# Antibody Fv mutations against excisionase

The target is excisionase from Enterobacterales: MINLDCIPISAYCQYTGESVEAINKRLQRQFWIEGVHVLKVNGAKERWIDLVEVSKWARRNKMNLSSLGG

The starting Fv, numbered sequentially along each chain: VH: QVQLQESGPGLVKPSQTLSLTCSFSGFSLSMPISGVGWIRQPSGKGLEWLAHIWSDDNKYYNPSLKSRLTISKDTSKNQVSLKITSVTAADTAVYFCAHLLIVILAFRYWGQGTLVTVSS VL: DIQMTQSTSSLSASVGDRVTITCRASQSINGALNWYQQKPGKAVKLLIYYADDLFSGVPSRFSGSGSGTDYTLTISSLQQEDFATYFCQQFTSDRPTFGQGTKLEIK

Predicted structure:
Amino acid sequence: MINLDCIPISAYCQYTGESVEAINKRLQRQFWIEGVHVLKVNGAKERWIDLVEVSKWARRNKMNLSSLGG
Amino acid sequence: QVQLQESGPGLVKPSQTLSLTCSFSGFSLSMPISGVGWIRQPSGKGLEWLAHIWSDDNKYYNPSLKSRLTISKDTSKNQVSLKITSVTAADTAVYFCAHLLIVILAFRYWGQGTLVTVSS
Amino acid sequence: DIQMTQSTSSLSASVGDRVTITCRASQSINGALNWYQQKPGKAVKLLIYYADDLFSGVPSRFSGSGSGTDYTLTISSLQQEDFATYFCQQFTSDRPTFGQGTKLEIK
Repeated sequence: MINLDCIPISAYCQYTGESVEAINKRLQRQFWIEGVHVLKVNGAKERWIDLVEVSKWARRNKMNLSSLGG
Repeated sequence: QVQLQESGPGLVKPSQTLSLTCSFSGFSLSMPISGVGWIRQPSGKGLEWLAHIWSDDNKYYNPSLKSRLTISKDTSKNQVSLKITSVTAADTAVYFCAHLLIVILAFRYWGQGTLVTVSS
Repeated sequence: DIQMTQSTSSLSASVGDRVTITCRASQSINGALNWYQQKPGKAVKLLIYYADDLFSGVPSRFSGSGSGTDYTLTISSLQQEDFATYFCQQFTSDRPTFGQGTKLEIK
């Protein structure tokens, strides 16, 4: 059984090809939420990405992208 | 390093079933954000999405080809397959498979393509 | 289905030029828009996703913009290797559609 729930933001960016800048922009636009998709853990050196929540977000928001104009 | 490679029959006779396989490395369909899609391009023409499958086995098909398409995955073999039934000359094209990431909603890495010709 | 239209099928330009390629959706896609580069005999490359996010390894001379139904890809200073066909593609749902392509040729 493989549990791939969360990975460091650096590993996420390396795997996906996204930049940290793109993630920060998504947080600023409130498409992603601190504490849900991006986790800051006390004592951790970098933020983490919750892959399950990111996948849910992407599937849930596909039809609503047109209503989230910037 | 993500790599995808298409394999197919090259030549198929009209009315037969076209079977294509995408073999890939550098990602796994055990990861919840991954998928694989199939896109084709007739000579000198644009790109046409055919189907895609997500790691959770959700499958989506181009409505214009409807019931002619079947997509499936074998996660342990890092393979995705596409079948197109009842082919005609209109199905002659280069066929690509590509890595899909739900988070960026894009085909981020593509195979080189394989030519399939439908000819009697 | 959402139709994607690239009204210019072919465009000629010189190295160093600023080039803009346009794409229109038949209905609002509100930023769910990707740009791809295709060269003969090569794998297709993702350039831009979510209208304005640059994919890893893509030169910074490429940028995207737009909202609603109207989107653009801009190459700020054209290089020899940028002569290719460019496709836009919407992905607002699990039914993506592509524009017809714009071929960029050296003058």

All structures and binding effects here are predicted by computation, not measured.

## CDR-H1 and the charged contacts

Round 1 tries VH M31F + VL D52Y + VL D94W on the starting design, the initial reference. VH Met31 rests against target Tyr15, VL Asp52 forms salt bridges with target Lys25 and Arg29, and VL Asp94 pairs with target Lys62. Predicted effect: unfavorable for binding. The complex cannot be modelled reliably, so the new contacts are unknown. Removing two acids that face basic residues is a plausible cause.

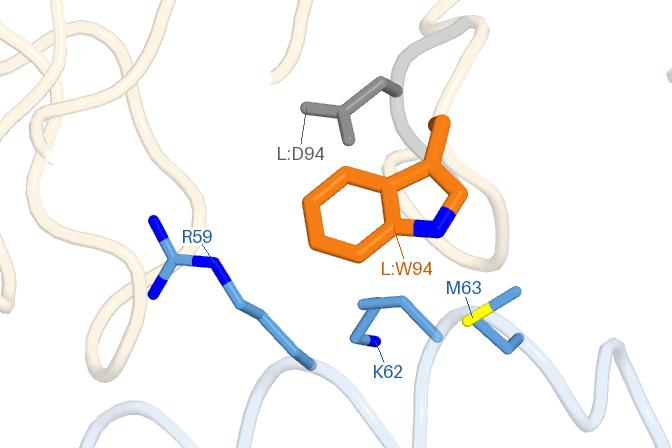
VL D94W near target Arg59, Lys62 and Met63, with the old side chain gray, the new one orange and target residues blue. Dashes in these pictures mark polar contacts in a single prediction; some don't hold up in repeat predictions, and the text doesn't count them.

Round 2 tries VH M31D + VH D56F + VH I102L. VH Met31 contacts target Tyr15, VH Asp56 pairs with target Arg59, and VH Ile102 lies against target Ser55, Ala58 and Arg59. Per the model, recognition probably remains intact, and the reference stays. VH Asp31 hydrogen-bonds to target Tyr15, VH Phe56 leans on target Arg59, and VH Leu102 reaches target Lys62. New VL contacts may offset losses elsewhere at target Tyr15 and Val54.

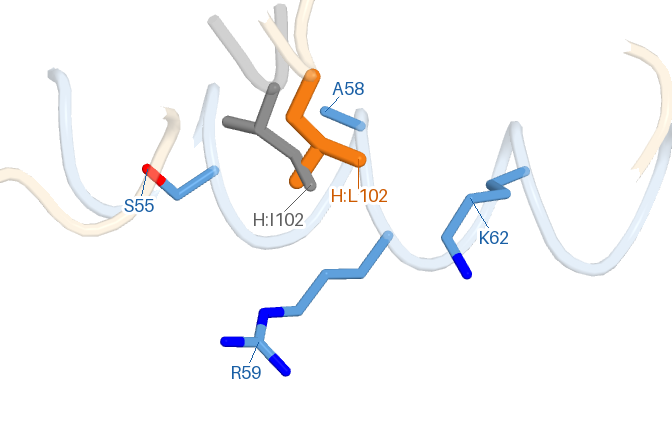
VH I102L with target Ser55, Ala58, Arg59 and Lys62.

Round 3 tries VH M31T, shortening the methionine beside target Tyr15. With it in place, predicted binding stays level, and the mutation is not kept. Threonine only grazes the ring, suggesting that close packing from this position is dispensable.

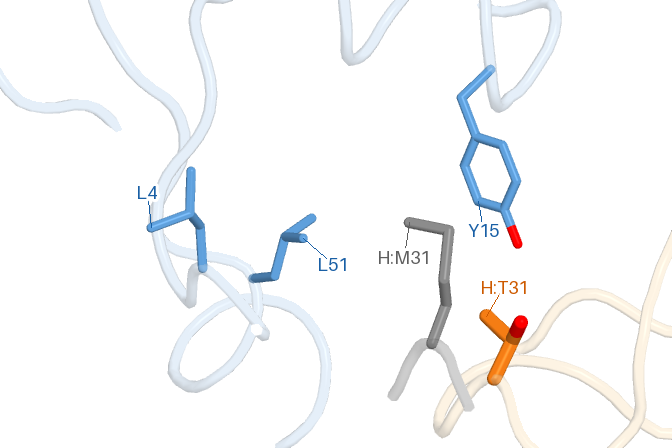
VH M31T with target Leu4, Tyr15 and Leu51.

## CDR-L2 and neighboring loops

Round 4 tries VL D53W. The aspartate bridges to target Lys25 and Arg26, while sitting near the like-charged target Glu18. Predicted effect: unfavorable for binding. Tryptophan lies against target Ala22, Lys25 and Leu68, and VL Asp52 also loses its bridge to target Lys25. The added nonpolar surface apparently cannot replace charge pairing on this basic helix.

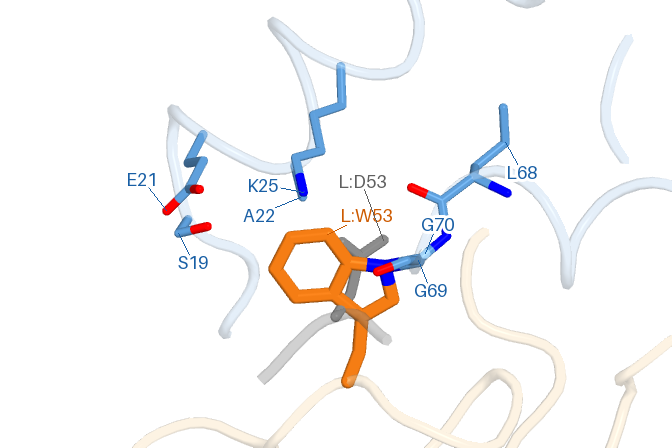
VL D53W with target residues including Ala22, Lys25 and Leu68.

Round 5 tries VL F55L, where phenylalanine sits against Gly17 in a target loop. Per the model, it probably enhances recognition, and this design becomes the reference. Leucine keeps the glycine contact. VL Ala32 now meets target Leu65 and VL Tyr50 hydrogen-bonds to target Asn61, although VH Arg108 and VL Ser56 give up some contact. Glycine leaves the backbone exposed, and a smaller partner there may let the Fv settle more comfortably.

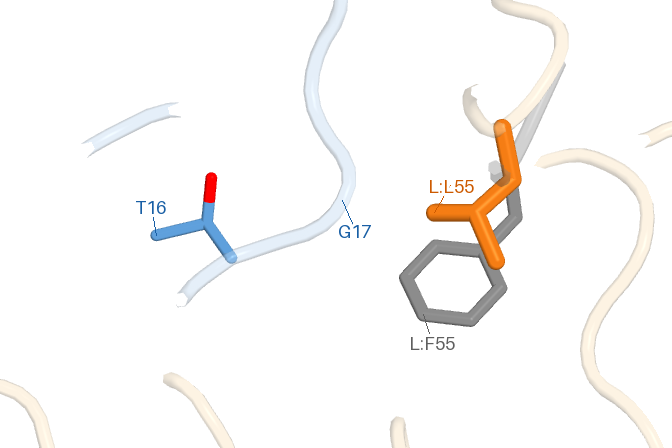
VL F55L with target Thr16 and Gly17.

Round 6 tries VH R108K + VL D53I + VL S93A. VH Arg108 hydrogen-bonds to the target Thr16 backbone, VL Asp53 pairs with target Lys25, and the VL Ser93 backbone bonds to target Ser66. With these in place, predicted binding falls. The lysine shifts its bonds to the backbone of target Gln14 and Tyr15, while neither new VL residue holds a lasting contact. The lost salt bridge echoes round 4, though any of the three mutations may contribute.

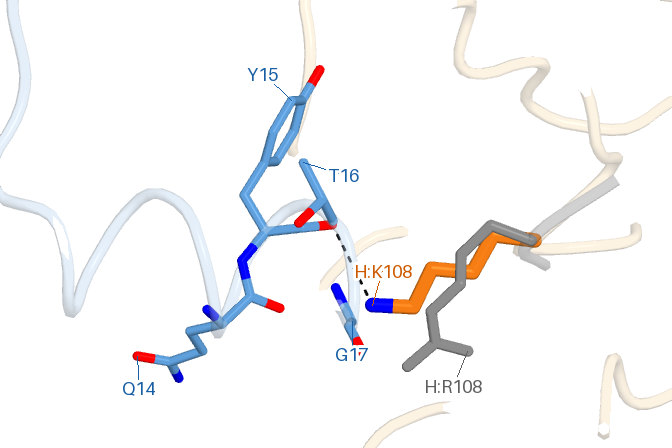
VH R108K with target Gln14 through Gly17.

Round 7 tries VH M31Y + VL Q27I + VL L55R. VH Met31 contacts target Tyr15, VL Gln27 brushes target Gly69, and VL Leu55 covers target Gly17. Predicted effect: strongly unfavorable for binding. The tyrosine only skims target Leu4, the isoleucine has no stable partner, and the arginine hardly meets target Gly17. Weaker packing at target Tyr15 and Gly17 is a likely cause, but the individual effects cannot be separated.

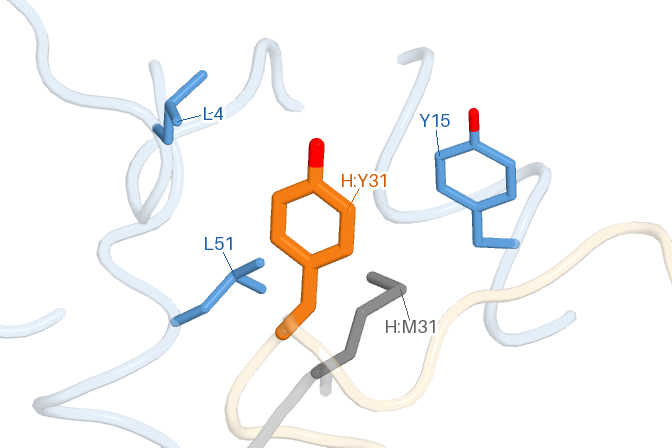
VH M31Y with target Leu4, Tyr15 and Leu51.

## The CDR3 loops and their surroundings

Round 8 tries VH L101S + VL N30L + VL S93Q. VH Leu101 lies against target Tyr15 and Thr16, VL Asn30 grazes target Leu65 and Leu68, and the VL Ser93 backbone bonds to target Ser66. Per the model, the set probably impairs recognition. Both new VL residues pack more closely on their partners, but VH Ser101 keeps only a faint touch on target Thr16. Losing hydrophobic cover on target Tyr15 may outweigh those gains.

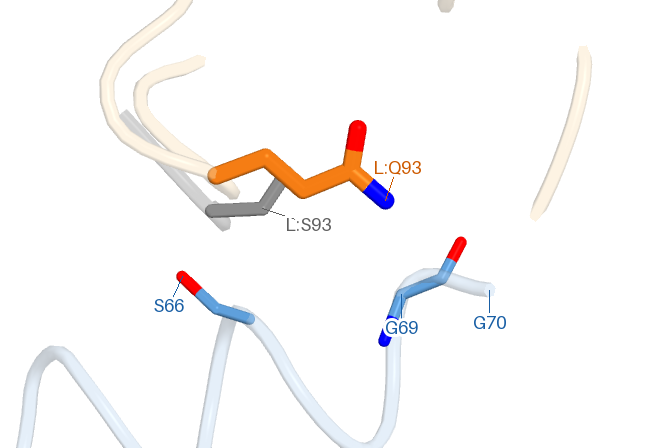
VL S93Q with target Ser66, Gly69 and Gly70.

Round 9 tries VH I104L + VL D53E + VL T92V. VH Ile104 rests on target Glu18, VL Asp53 pairs with target Lys25, and VL Thr92 lightly touches target Leu65 and Ser66. With these in place, predicted binding rises, and all three join VL F55L in the reference. Each new residue keeps its predecessor's contacts. Elsewhere, VH Val2 meets target Tyr15, VH Tyr109 bonds to that residue's backbone, and VL Ser56 regains packing on target Gly17. These modest changes may refine the fit while preserving charge, though none can be credited alone.

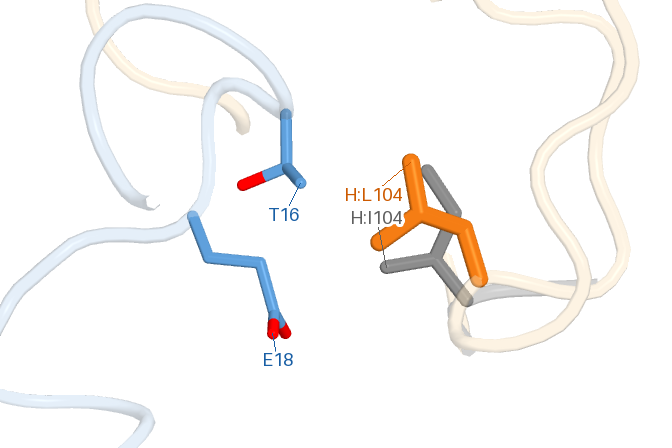
VH I104L with target Thr16 and Glu18.

Round 10 tries VH M31T + VL F91D + VL R95L. VH Met31 contacts target Tyr15, while neither VL residue consistently reaches the target. Predicted effect: unfavorable for binding. VL Asp91 gains a salt bridge to target Lys62, but VL Leu95 stays out of contact and VH Thr31 touches only weakly. VH Val2 leaves target Tyr15, and the VH Pro32 backbone loses its bond to target Arg59. Since VH M31T is neutral in round 3, the VL mutations are the likelier cause, perhaps by disturbing loop support.

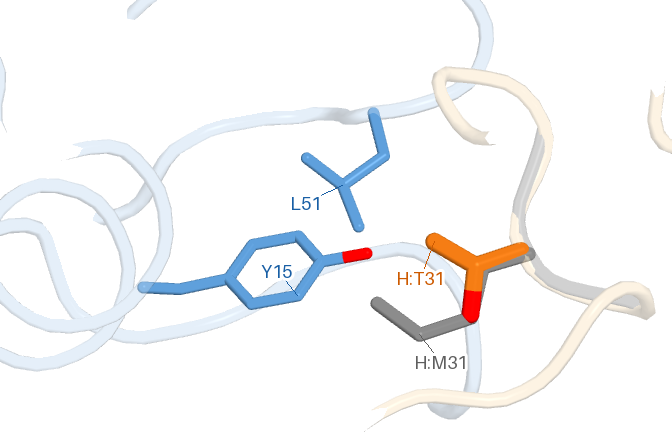
VH M31T with target Tyr15 and Leu51.

Round 11 tries VH L105S + VL S93Y + VL D94N. VH Leu105 and VL Asp94 both press against target Lys62, the latter with a salt bridge, and VL Ser93 hydrogen-bonds to target Ser66. Per the model, recognition is probably impaired. The tyrosine lies on target Leu65 and Ser66, but the other two new residues disengage. Target Lys62 thus loses both nonpolar cover and a countercharge, which may explain the decline.

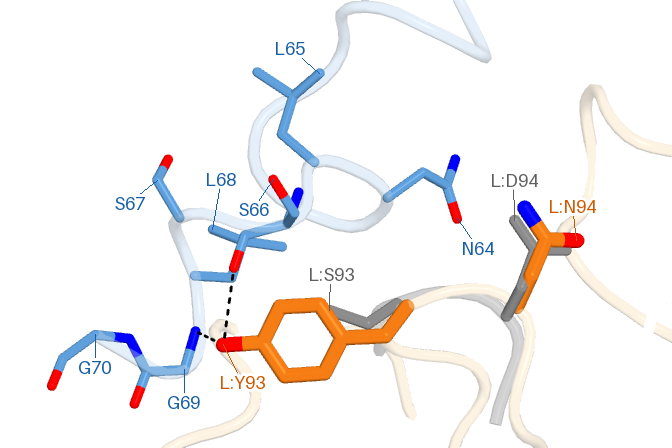
VL S93Y + VL D94N with target Asn64 through Gly70.

## CDR-L1 and CDR-H2

Round 12 tries VL L33F, at a leucine with no persistent target contact. With it in place, computed binding stays level, and the reference is unchanged. Phenylalanine also stays clear of the target, so the Fv seems to absorb the extra bulk.

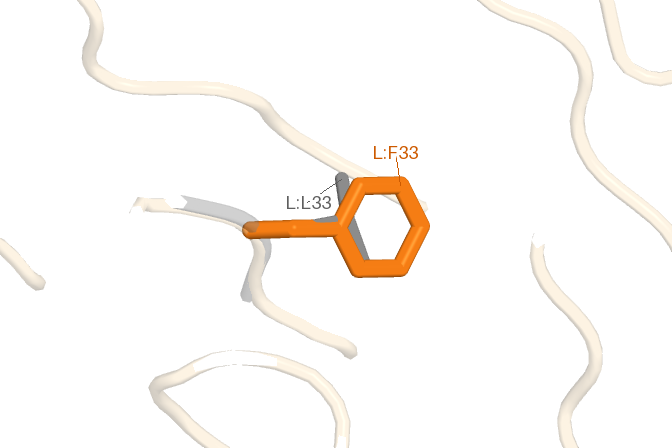
VL L33F, with no target residue near enough to draw.

Round 13 tries VH W54L, where tryptophan just reaches target Lys62. Predicted effect: neutral for binding, and the mutation is not kept. Leucine brushes target Arg59 instead. Contacts gained elsewhere with target Tyr12 and Trp57 may balance those lost at target Ser55, Ala58 and Arg59.

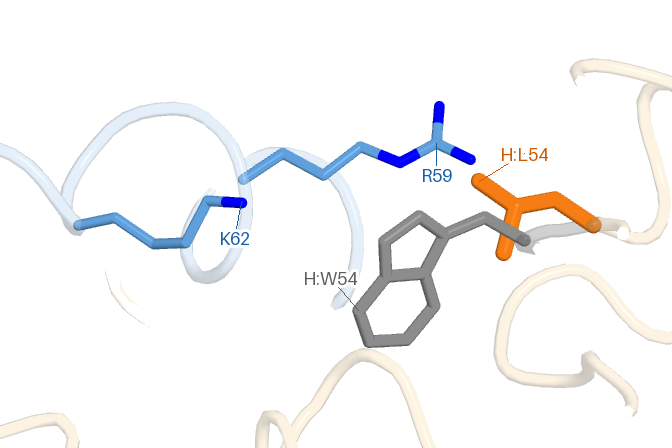
VH W54L with target Arg59 and Lys62.

## Along CDR-H3

Round 14 tries VH I102L alone, where isoleucine now sits against target Ala58 and Arg59. Per the model, it probably leaves recognition intact, and the reference keeps isoleucine. Leucine contacts target Ser55, Ala58 and Lys62, while a few contacts elsewhere lapse. As in round 2, this helix face appears to accept either branched hydrophobic residue.

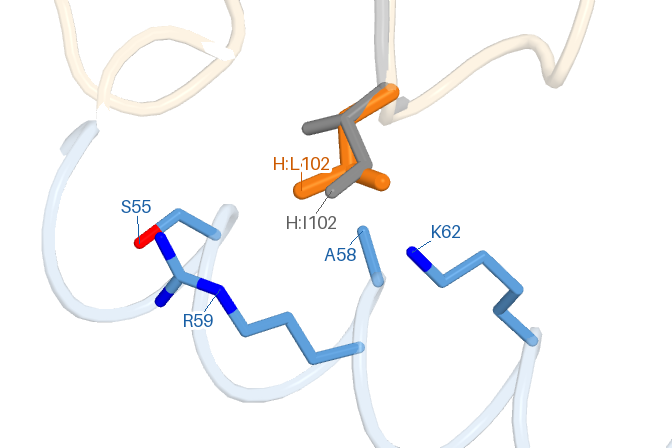
VH I102L with target Ser55, Ala58, Arg59 and Lys62.

Round 15 tries VH R108K alone. The arginine lies against target Thr16 and bonds to its backbone. With lysine in place, predicted binding falls. Lysine keeps both contacts and adds a bond to the target Tyr15 backbone, so its own contacts do not explain the result. The cost may be indirect, as VH Val2 loses its packing and VH His99 its hydrogen bond at target Tyr15, and VH Ile33 leaves target Ser55.

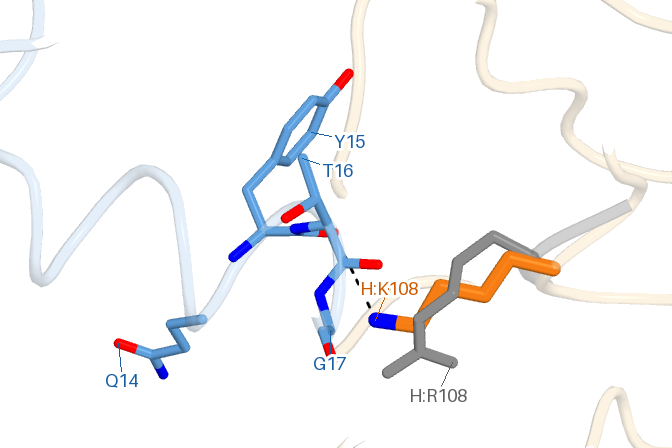
VH R108K with target Gln14 through Gly17.

Round 16 tries VH L104R, replacing the leucine against target Glu18. Predicted effect: strongly unfavorable for binding. Rather than pairing with that acid, arginine ends up near target Arg26, and contacts elsewhere with target Tyr15 and Arg59 are lost. Charge repulsion together with lost packing is the likely reason.

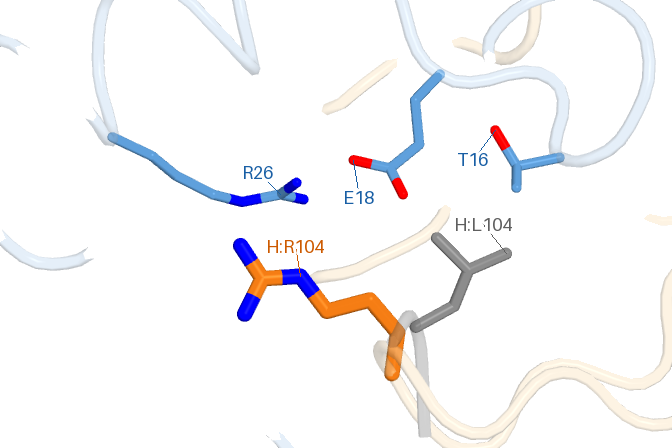
VH L104R with target Thr16, Glu18 and Arg26.

## The whole interface

The best design is the round 9 reference, VH I104L + VL D53E + VL F55L + VL T92V, which is predicted to bind far better than the start.

Its sequence: VH: QVQLQESGPGLVKPSQTLSLTCSFSGFSLSMPISGVGWIRQPSGKGLEWLAHIWSDDNKYYNPSLKSRLTISKDTSKNQVSLKITSVTAADTAVYFCAHLLIVLLAFRYWGQGTLVTVSS VL: DIQMTQSTSSLSASVGDRVTITCRASQSINGALNWYQQKPGKAVKLLIYYADELLSGVPSRFSGSGSGTDYTLTISSLQQEDFATYFCQQFVSDRPTFGQGTKLEIK

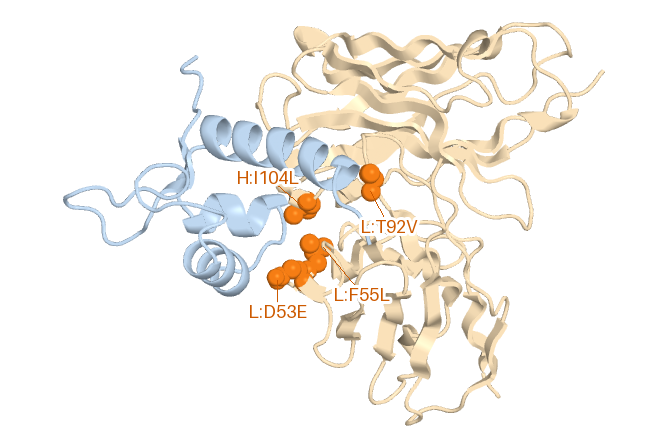
The final complex, with the target pale blue, the binder pale orange and side chains that differ from the start as orange spheres.

The predictions favor a close, largely nonpolar fit around target Tyr15 through Glu18. VH Val2, Phe27, Ile33 and Leu101 surround the tyrosine, with hydrogen bonds from VH Ser34, His99 and Tyr109. Along this stretch, the model prefers leucine to phenylalanine at VL 55, arginine to lysine at VH 108, and an aliphatic residue at VH 104.

On the target's helices, the favored design meets basic residues with acids: VL Glu53 for target Lys25, VL Asp94 for target Lys62, and the apparently more replaceable VH Asp56 for target Arg59. Branched hydrophobic residues at VH 102, 103 and 105 supply packing. VH 31, VH 54, VH 102 and VL 33 tolerate the single mutations tried, without predicted gain.

The predictions argue against arginine at VH 104 and a hydrophobic replacement for the acid at VL 53. Less certainly, because the evidence comes from combined mutations, they also disfavor aromatics at VH 31, arginine at VL 55, serine at VH 101 or 105, and loss of the acid at VL 94.